# Mutating a nanobody against a Leptospira MqsR family toxin

The surface covered by this nanobody was mostly a stretch of β-strands, edged by loops and the ends of helices, with hydrophobic side chains lying beside polar and charged ones. It belonged to an MqsR family toxin from a Leptospira type II toxin-antitoxin system. All structures and binding outcomes here were computed by a model, and none was measured.

Target: MKSRKPRFSLERIRDLIRSGNVVVTSTAQKDALEEFGLSEDEVKEEVLKLSSANFVESAPSKNFPGDYLDVYKQFIVGCKEEAYIKLQIREDFGVIVSFHLFGRM

Starting nanobody: QVQLQESGGGLVQAGGSLRLSCAASGITIDDSVAAWYRQTPGKQRERIAIILGEDISKYVDSVKGRFTISRDDAKNTMYLQMNSLIPEDTAVYYCNLYGFTSDGSEEFWGRGTQVTVSS

Folding the sequences together gives this model.
């Protein structure tokens, strides 16, 4: 069931990014570059800017029971486009699962 | 189908070295979080080394400075270089990968390879 509360703490996600304990998936890197012109480091910088105001929903994984993904939206100033961002924490590392154009694709 | 196959295990004297290999098929190691685990009889499987992205490797204290995890993306193979082996390193060693999709992540395991360190 989708939730209006994030499953994963943004504070913890920020800490994981700052300590180098984060993975940006190859798909997220490719989409971010192609759609927004953002490098992997710039994607991490955008995620560091997120707040509760950016939160959309926490959705359960369709294929992995018990798994959740926290969805955020972020306006990317240089492109004047909104990014769809999906995040997880796995044990002791964070995952930027998705980073692509929001909604209207 | 994703398959992980460990090799390079065996019997070695204390102070010796081994290099374990994990060949992956059906999944790209470059796109994955890669790790080595080990298990001794009667104990829980323990993660001893992990690669997070391009330059980040982390180790448990008991192997730090002696073991090195690495990968060769061109061969789609992960390695564990094990130096200065001691009898306490005797275990079954497993490679482990997390693969990612837009719907989350999936964990994959090899069948394991035995390492036995004699005094």
């Amino acid at each position: 069931m989708k939730s209006r509360k994030p499953r994963f703490s943004l504070e913890r996600i920020r800490d994981l990014i700052r300590s180098g304990n984060v993975v940006v998936t190859s798909t997220a890197q490719k989409d971010a570059l192609e759609e927004f012109g953002l490098s992997e480091d710039e994607v991490k910088e955008e995620v560091l800017k997120l707040s509760s105001a950016n939160f959309v929903e926490s959705a359960p994984s369709k294929n992995f029971p018990g798994d959740y993904l926290d969805v955020y939206k972020q306006f990317i100033v240089g492109c004047k486009e909104e990014a769809y961002i999906k995040l997880q924490i796995r044990e002791d590392f964070g995952v930027i699962v998705s980073f692509h154009l929001f909604g209207r694709m | 189908q994703v398959q992980l196959q460990e090799s390079g295990g065996g019997l070695v004297q204390a102070g010796g070295s081994l290099r374990l290999s994990c060949a992956a098929s059906g999944i790209t190691i470059d796109d994955s979080v890669a790790a080595w685990y080990r298990q001794t009889p009667g104990k829980q499987r323990e993660r001893i080394a992990i690669i997070l992205g391009e330059d980040i490797s982390k180790y448990v204290d008991s192997v730090k400075g002696r073991f090195t995890i690495s990968r060769d993306d061109a061969k789609n193979t992960m390695y564990l270089q094990m130096n200065s082996l001691i009898p306490e390193d005797t275990a079954v060693y497993y490679c482990n990968l997390y693969g990612f999709t837009s719907d989350g992540s999936e964990e994959f395991w090899g069948r394991g390879t035995q390492v036995t360190v004699s005094s």

Numbering runs sequentially along each chain, with no antibody scheme. At the start, the binder's CDR1 and CDR2 gathered around the target's Asn21, Val23 and Phe93, while CDR3 reached from the target's Thr25 and Arg90 to its Ser61–Phe64 loop. Each round mutated the baseline, meaning the best design so far.

## Round 1: Y98S, F100D, S102A

Against the starting design, Y98S, F100D and S102A together were computed to be strongly negative for binding. The binder's Tyr98 had rested on the target's Arg90 and Phe93, Phe100 on its Thr25 and Val95, and the backbone of Ser102 had hydrogen-bonded to its Lys86. The variant could not be placed reliably. Losing two aromatic rings and putting a charge beside a valine may have been costly.

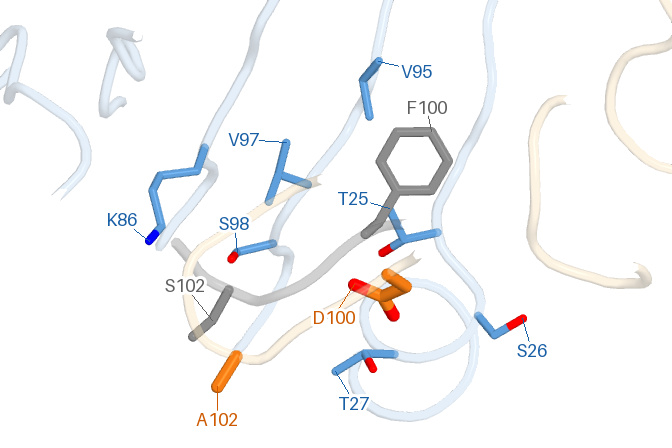
F100D and S102A, overlaid on the earlier pose near target Thr25, Lys86 and Val95, with old side chains gray, new ones orange and target residues blue. These views use one predicted model apiece and draw its polar contacts as dashes; the discussion ignores those that don't recur across predictions.

## Round 2: Y98F, D103N, S105I

With Y98F, D103N and S105I applied, predicted binding fell steeply. The binder's Asp103 had hydrogen-bonded to the target's Ser61, Lys62 and Asn63, and Ser105 to its Arg90. Asparagine lacks aspartate's charge, and isoleucine lacks serine's hydroxyl. Either could have mattered, but no dependable pose emerged to show it.

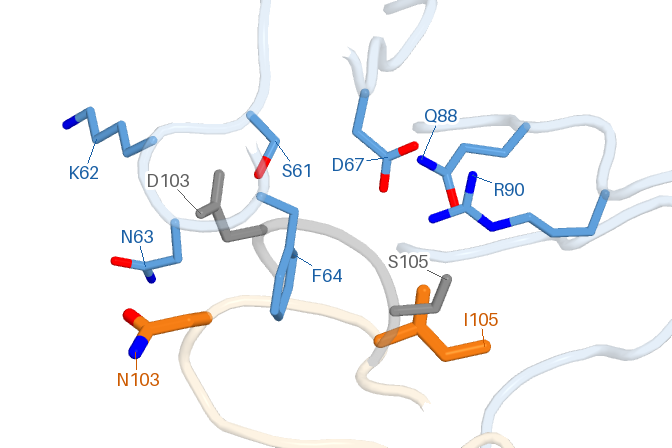
D103N and S105I, overlaid on the earlier pose beside target Ser61, Asn63 and Arg90.

## Round 3: V33N, L52W, D103L

Binding was modelled for V33N, L52W and D103L, which hurt it badly. The binder's Val33 and Leu52 had both leaned on the target's Phe93. The mutations made one polar and the other bulky, and stripped Asp103 of its carboxylate. The complex was too uncertain to tell these effects apart.

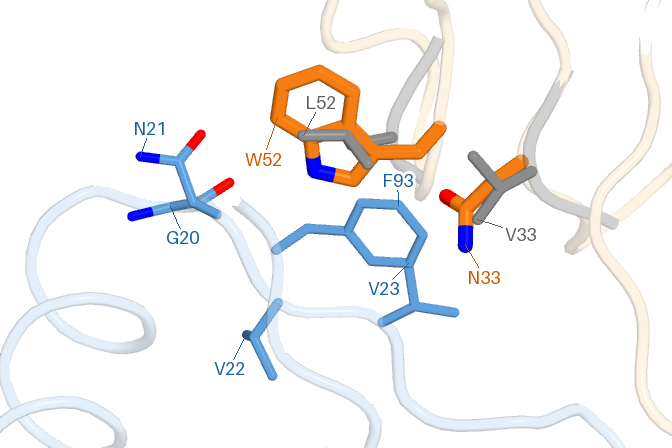
L52W and V33N, overlaid on the earlier pose near target Asn21, Val23 and Phe93.

## Round 4: D31Q, Y98A, S105A

The read on D31Q, Y98A and S105A was a large loss in predicted affinity. The binder's Asp31 had hydrogen-bonded to the target's Ser26, while Tyr98 and Ser105 had both met its Arg90. Two alanines would offer that arginine little, though the model again settled on no convincing pose. The starting design remained the baseline.

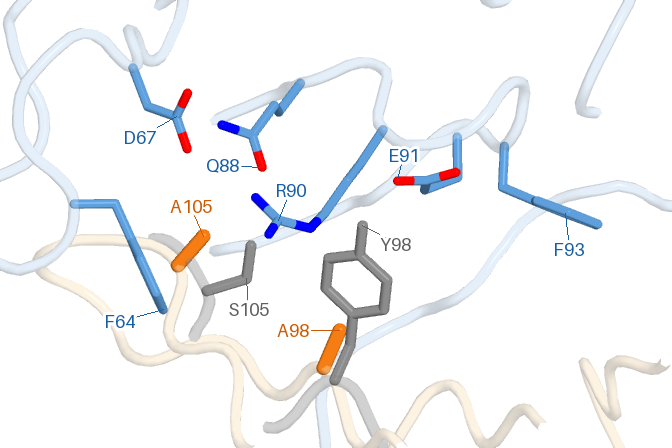
S105A and Y98A near target Gln88, Arg90 and Phe93.

## Round 5: Y98V, T101D, S102D

Compared with the baseline, Y98V, T101D and S102D were computed to be positive for binding. The binder's Val98 kept contact with the target's Arg90 but let go of Phe93. Where Thr101 had only grazed the target, Asp101 hydrogen-bonded to its Asn63, replacing a bond from Asp103, and lay against Phe64. Asp102 kept the backbone bond to the target's Lys86 and added one to Ser98, while the backbone of Ser105 reached the target's Asp67. CDR3 seemed better seated, though no single mutation could be credited. All three were carried forward.

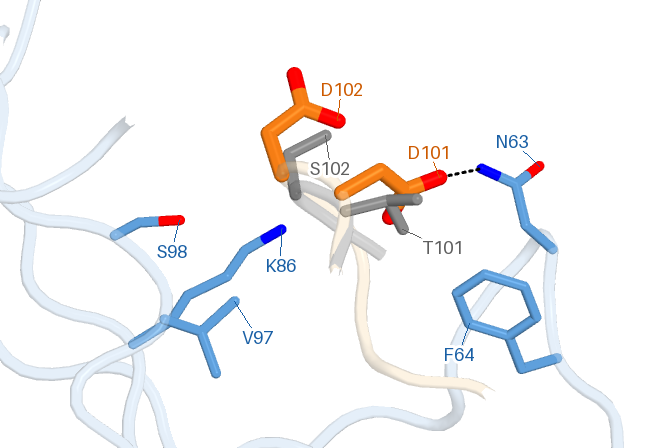
S102D and T101D beside target Asn63, Phe64, Lys86 and Ser98.

## Round 6: I56N

When I56N was applied, predicted binding went up. The binder's Ile56 had only brushed the target's Gly20, whereas Asn56 hydrogen-bonded to its backbone. Glycine offers no side chain to pack against, so an amide able to pair with the exposed backbone was plausibly the better partner. I56N joined the baseline.

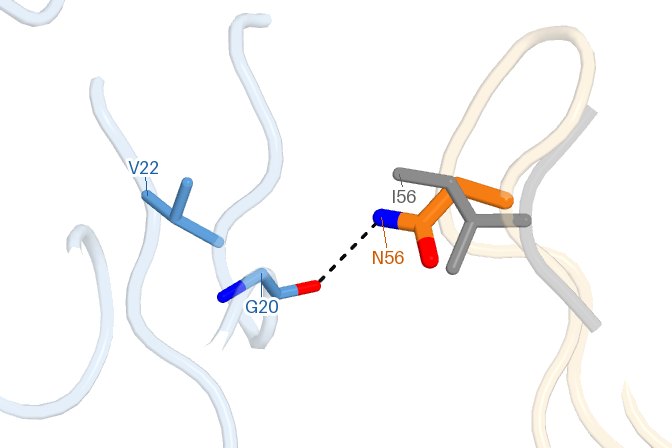
I56N near target Gly20 and Val22.

## Round 7: G99R

Binding was computed for G99R, which neither helped nor hurt. Neither glycine nor arginine held a lasting contact with the target. Neighbours traded roles: the binder's Phe100 met the target's Arg90 as Val98 left it, and other CDR3 hydrogen bonds came and went. These shifts apparently cancelled, and Gly99 stayed.

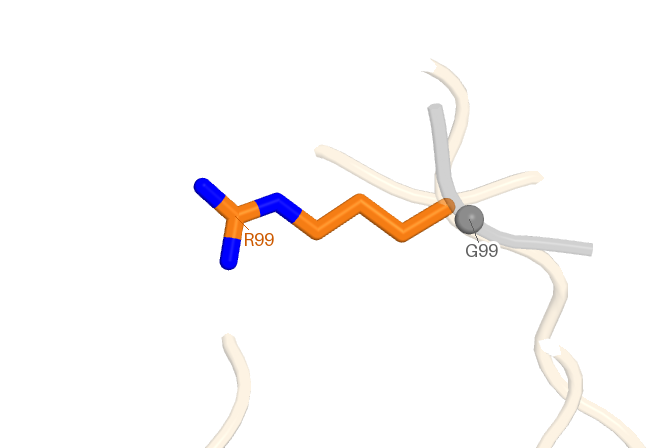
G99R, with no target residue near enough to draw.

## Round 8: D102E

For D102E, the prediction was no real difference in affinity. The binder's Glu102 kept the backbone bond to the target's Lys86 and lost the one to Ser98. The latter therefore looked dispensable, and the longer acid brought no evident benefit. Asp102 was retained.

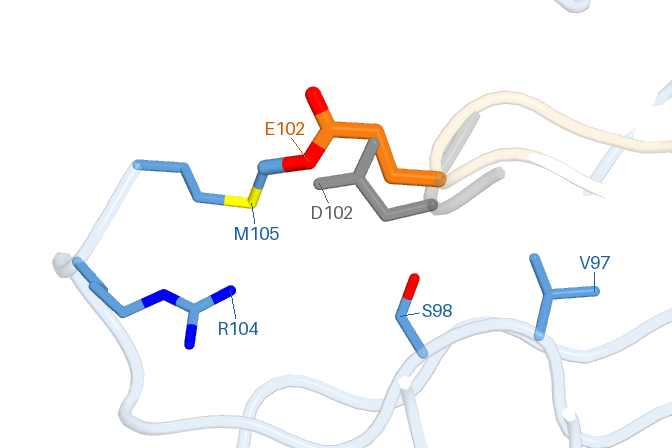
D102E near target Val97, Ser98 and Arg104.

## Round 9: S105R

Relative to the baseline, S105R was computed to be negative for binding. The binder's Ser105 had hydrogen-bonded to the target's Asp67, Gln88 and Arg90. Arg105 formed a salt bridge with Asp67 and lay against Phe64, but brought its positive charge close to Arg90. The binder's Asp31, Val33 and Val98 also lost contacts. Repulsion and bulk probably outweighed the new salt bridge, and serine stayed.

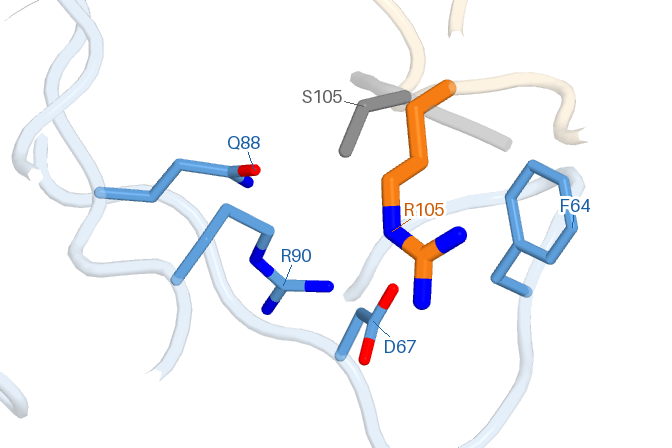
S105R among target Phe64, Asp67, Gln88 and Arg90.

## Round 10: F100H

With F100H in the binder, predicted binding went down. Phe100 had covered the target's Thr25 and Val95, but His100 reached only Thr25, and hydrogen bonds from the binder's Asp31 and Asp102 disappeared. The smaller, more polar ring likely suited the hydrophobic valine less well, so phenylalanine was kept.

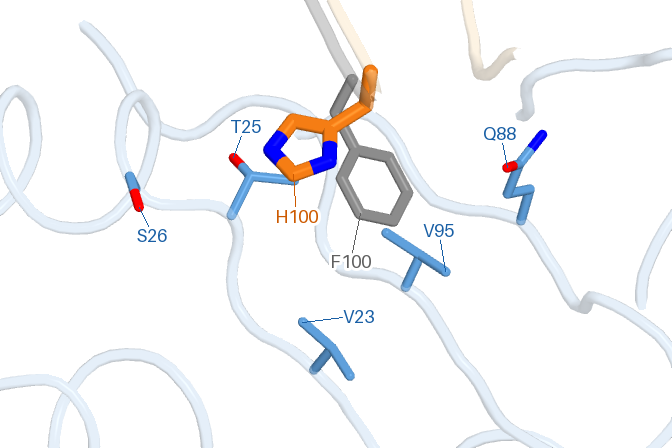
F100H near target Val23, Thr25 and Val95.

## Round 11: D101T

Binding was modelled for D101T, a return to the original residue, which left it about the same. Threonine gave up the target's Asn63 and Phe64, but the binder's Asp103 regained its hydrogen bond to Asn63, perhaps compensating. This suggested that round 5 owed more to Y98V, S102D or both. Asp101 remained in the baseline.

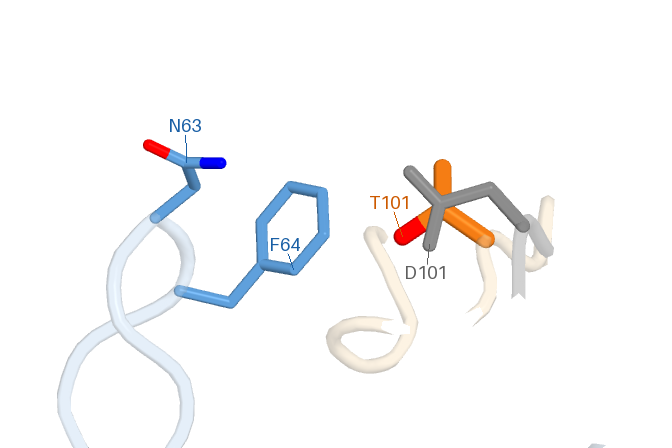
D101T beside target Asn63 and Phe64.

## Round 12: G53S

The read on G53S was a gain in predicted affinity. Position 53 made no persistent target contact before or after, although the binder's Lys58 now settled against the target's Asn21. Serine is less flexible than glycine and may have steadied CDR2, but the contacts did not establish a cause. G53S was carried forward.

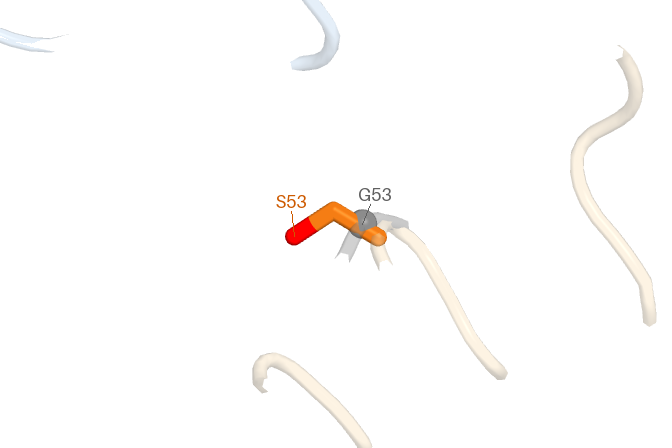
G53S, with no target residue close enough to show.

## Round 13: V98Q, G104Y, E106F

Set against the new baseline, V98Q, G104Y and E106F were computed to be negative for binding. The binder's Gln98 hydrogen-bonded to the target's Arg90, where valine had packed. Gly104 had sat lightly among several target residues, whereas Tyr104 pressed on the target's Lys62 and Asn63. Phe106 lost the contact that glutamate had made with the target's Phe64. A large ring at 104 may have displaced CDR3, but its effect was not isolated. None was kept.

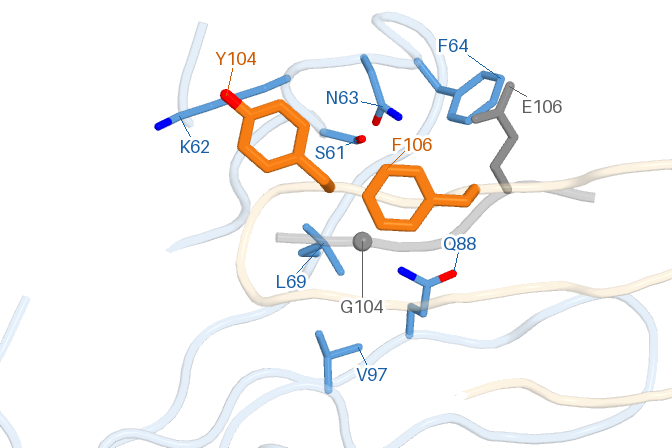
G104Y and E106F near target Lys62, Asn63 and Phe64.

## Round 14: D31T, D102E, S105N

Once D31T, D102E and S105N were applied, predicted binding dropped sharply. The binder's Thr31 touched the target's Ser26 without the former hydrogen bond, and Glu102 again lost the bond to its Ser98. Asn105 still bonded to the target's Asp67, Gln88 and Arg90, but the binder's Asp103 lost a bond to Ser61. Since D102E alone had been neutral, suspicion fell on the other two or on the combination, though the contacts hardly explained so large a drop. The baseline stood.

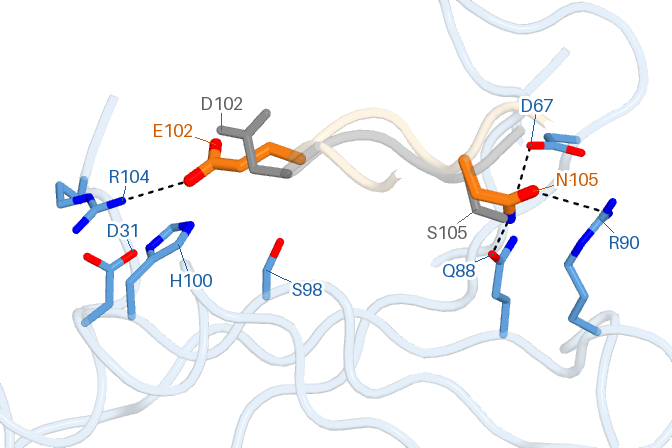
S105N and D102E near target Asp67, Gln88, Arg90 and Ser98.

## Round 15: V33F

Binding was computed for V33F, which hurt it severely. Like valine, the binder's Phe33 contacted the target's Val23 and Phe93, and it also reached Val95. New polar contacts appeared elsewhere, but the binder's Leu52 and Lys58 no longer packed on the target's Asn21, and Phe100 left Val23. The ring probably crowded its neighbours out of a snug site, so Val33 stayed.

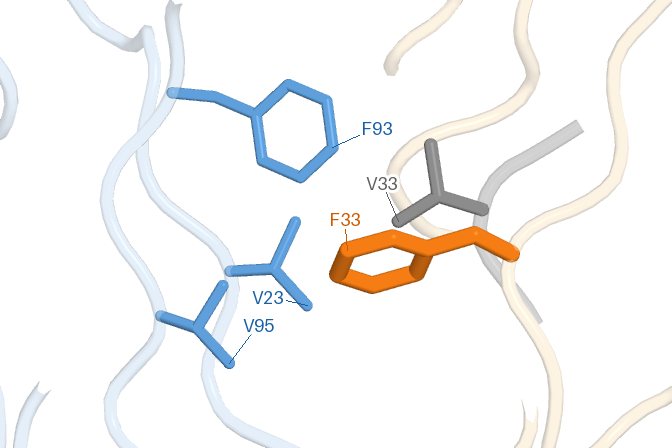
V33F against target Val23, Phe93 and Val95.

## Round 16: D103P

For D103P, the prediction was a large loss in affinity. In the baseline, the binder's Asp103 hydrogen-bonded to the target's Ser61 and to the backbone of Lys62 and Asn63, and formed a salt bridge with Lys86. Proline, with neither a carboxylate nor a backbone NH, merely rested on Lys62. The binder's Asp102 took over the salt bridge, apparently without making up for the lost network. Asp103 was retained.

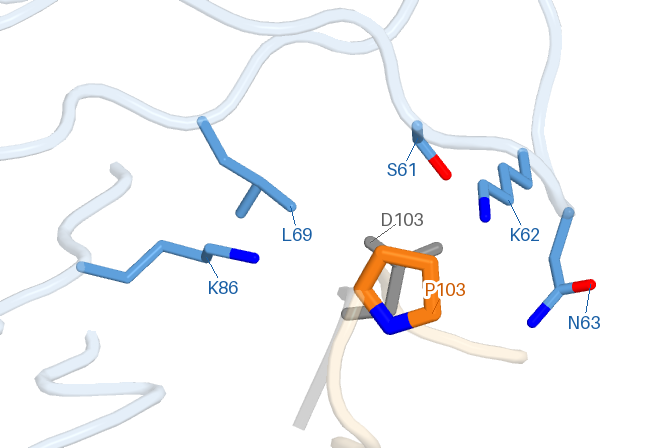
D103P beside target Ser61, Lys62, Asn63 and Lys86.

## The best design and what the predictions favor

The best design was the baseline from round 12, carrying G53S, I56N, Y98V, T101D and S102D. It was predicted to bind far better than the start, with moderate confidence in the modelled interface.

Final nanobody: QVQLQESGGGLVQAGGSLRLSCAASGITIDDSVAAWYRQTPGKQRERIAIILSEDNSKYVDSVKGRFTISRDDAKNTMYLQMNSLIPEDTAVYYCNLVGFDDDGSEEFWGRGTQVTVSS

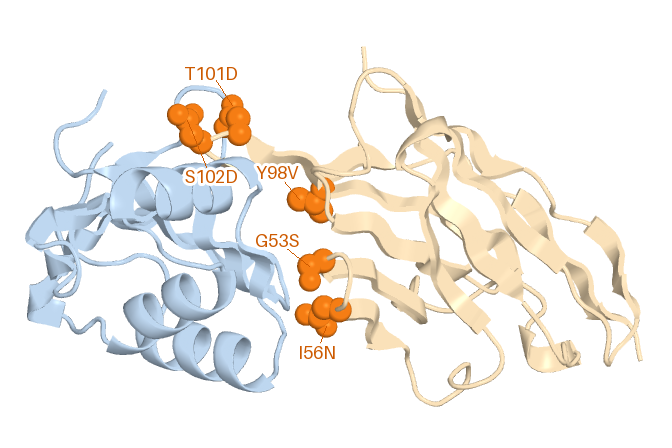
The final complex, with the target pale blue, the binder pale orange and side chains that differ from the start as orange spheres.

The predictions favored well-fitted hydrophobic side chains over the target's Val23, Phe93 and Val95: a compact Val33, Ile50 and Leu52 beside it, and phenylalanine at 100. They also favored Asp103 against the target's Ser61–Asn63 loop and Lys86, and every variant replacing it fared far worse. A small, polar Ser105 suited the target's Asp67, Gln88 and Arg90, with Val98 alongside that arginine.

At the edges, the favored binder offered Asn56 to the backbone of the target's Gly20, kept Asp31 on its Ser26, and had serine at 53. Binder positions 99, 101 and 102 tolerated the single mutations tried. The predictions argued against a bulky ring at 33, a polar ring at 100, a positive charge at 105 near the target's Arg90, and any loss of the aspartate at 103.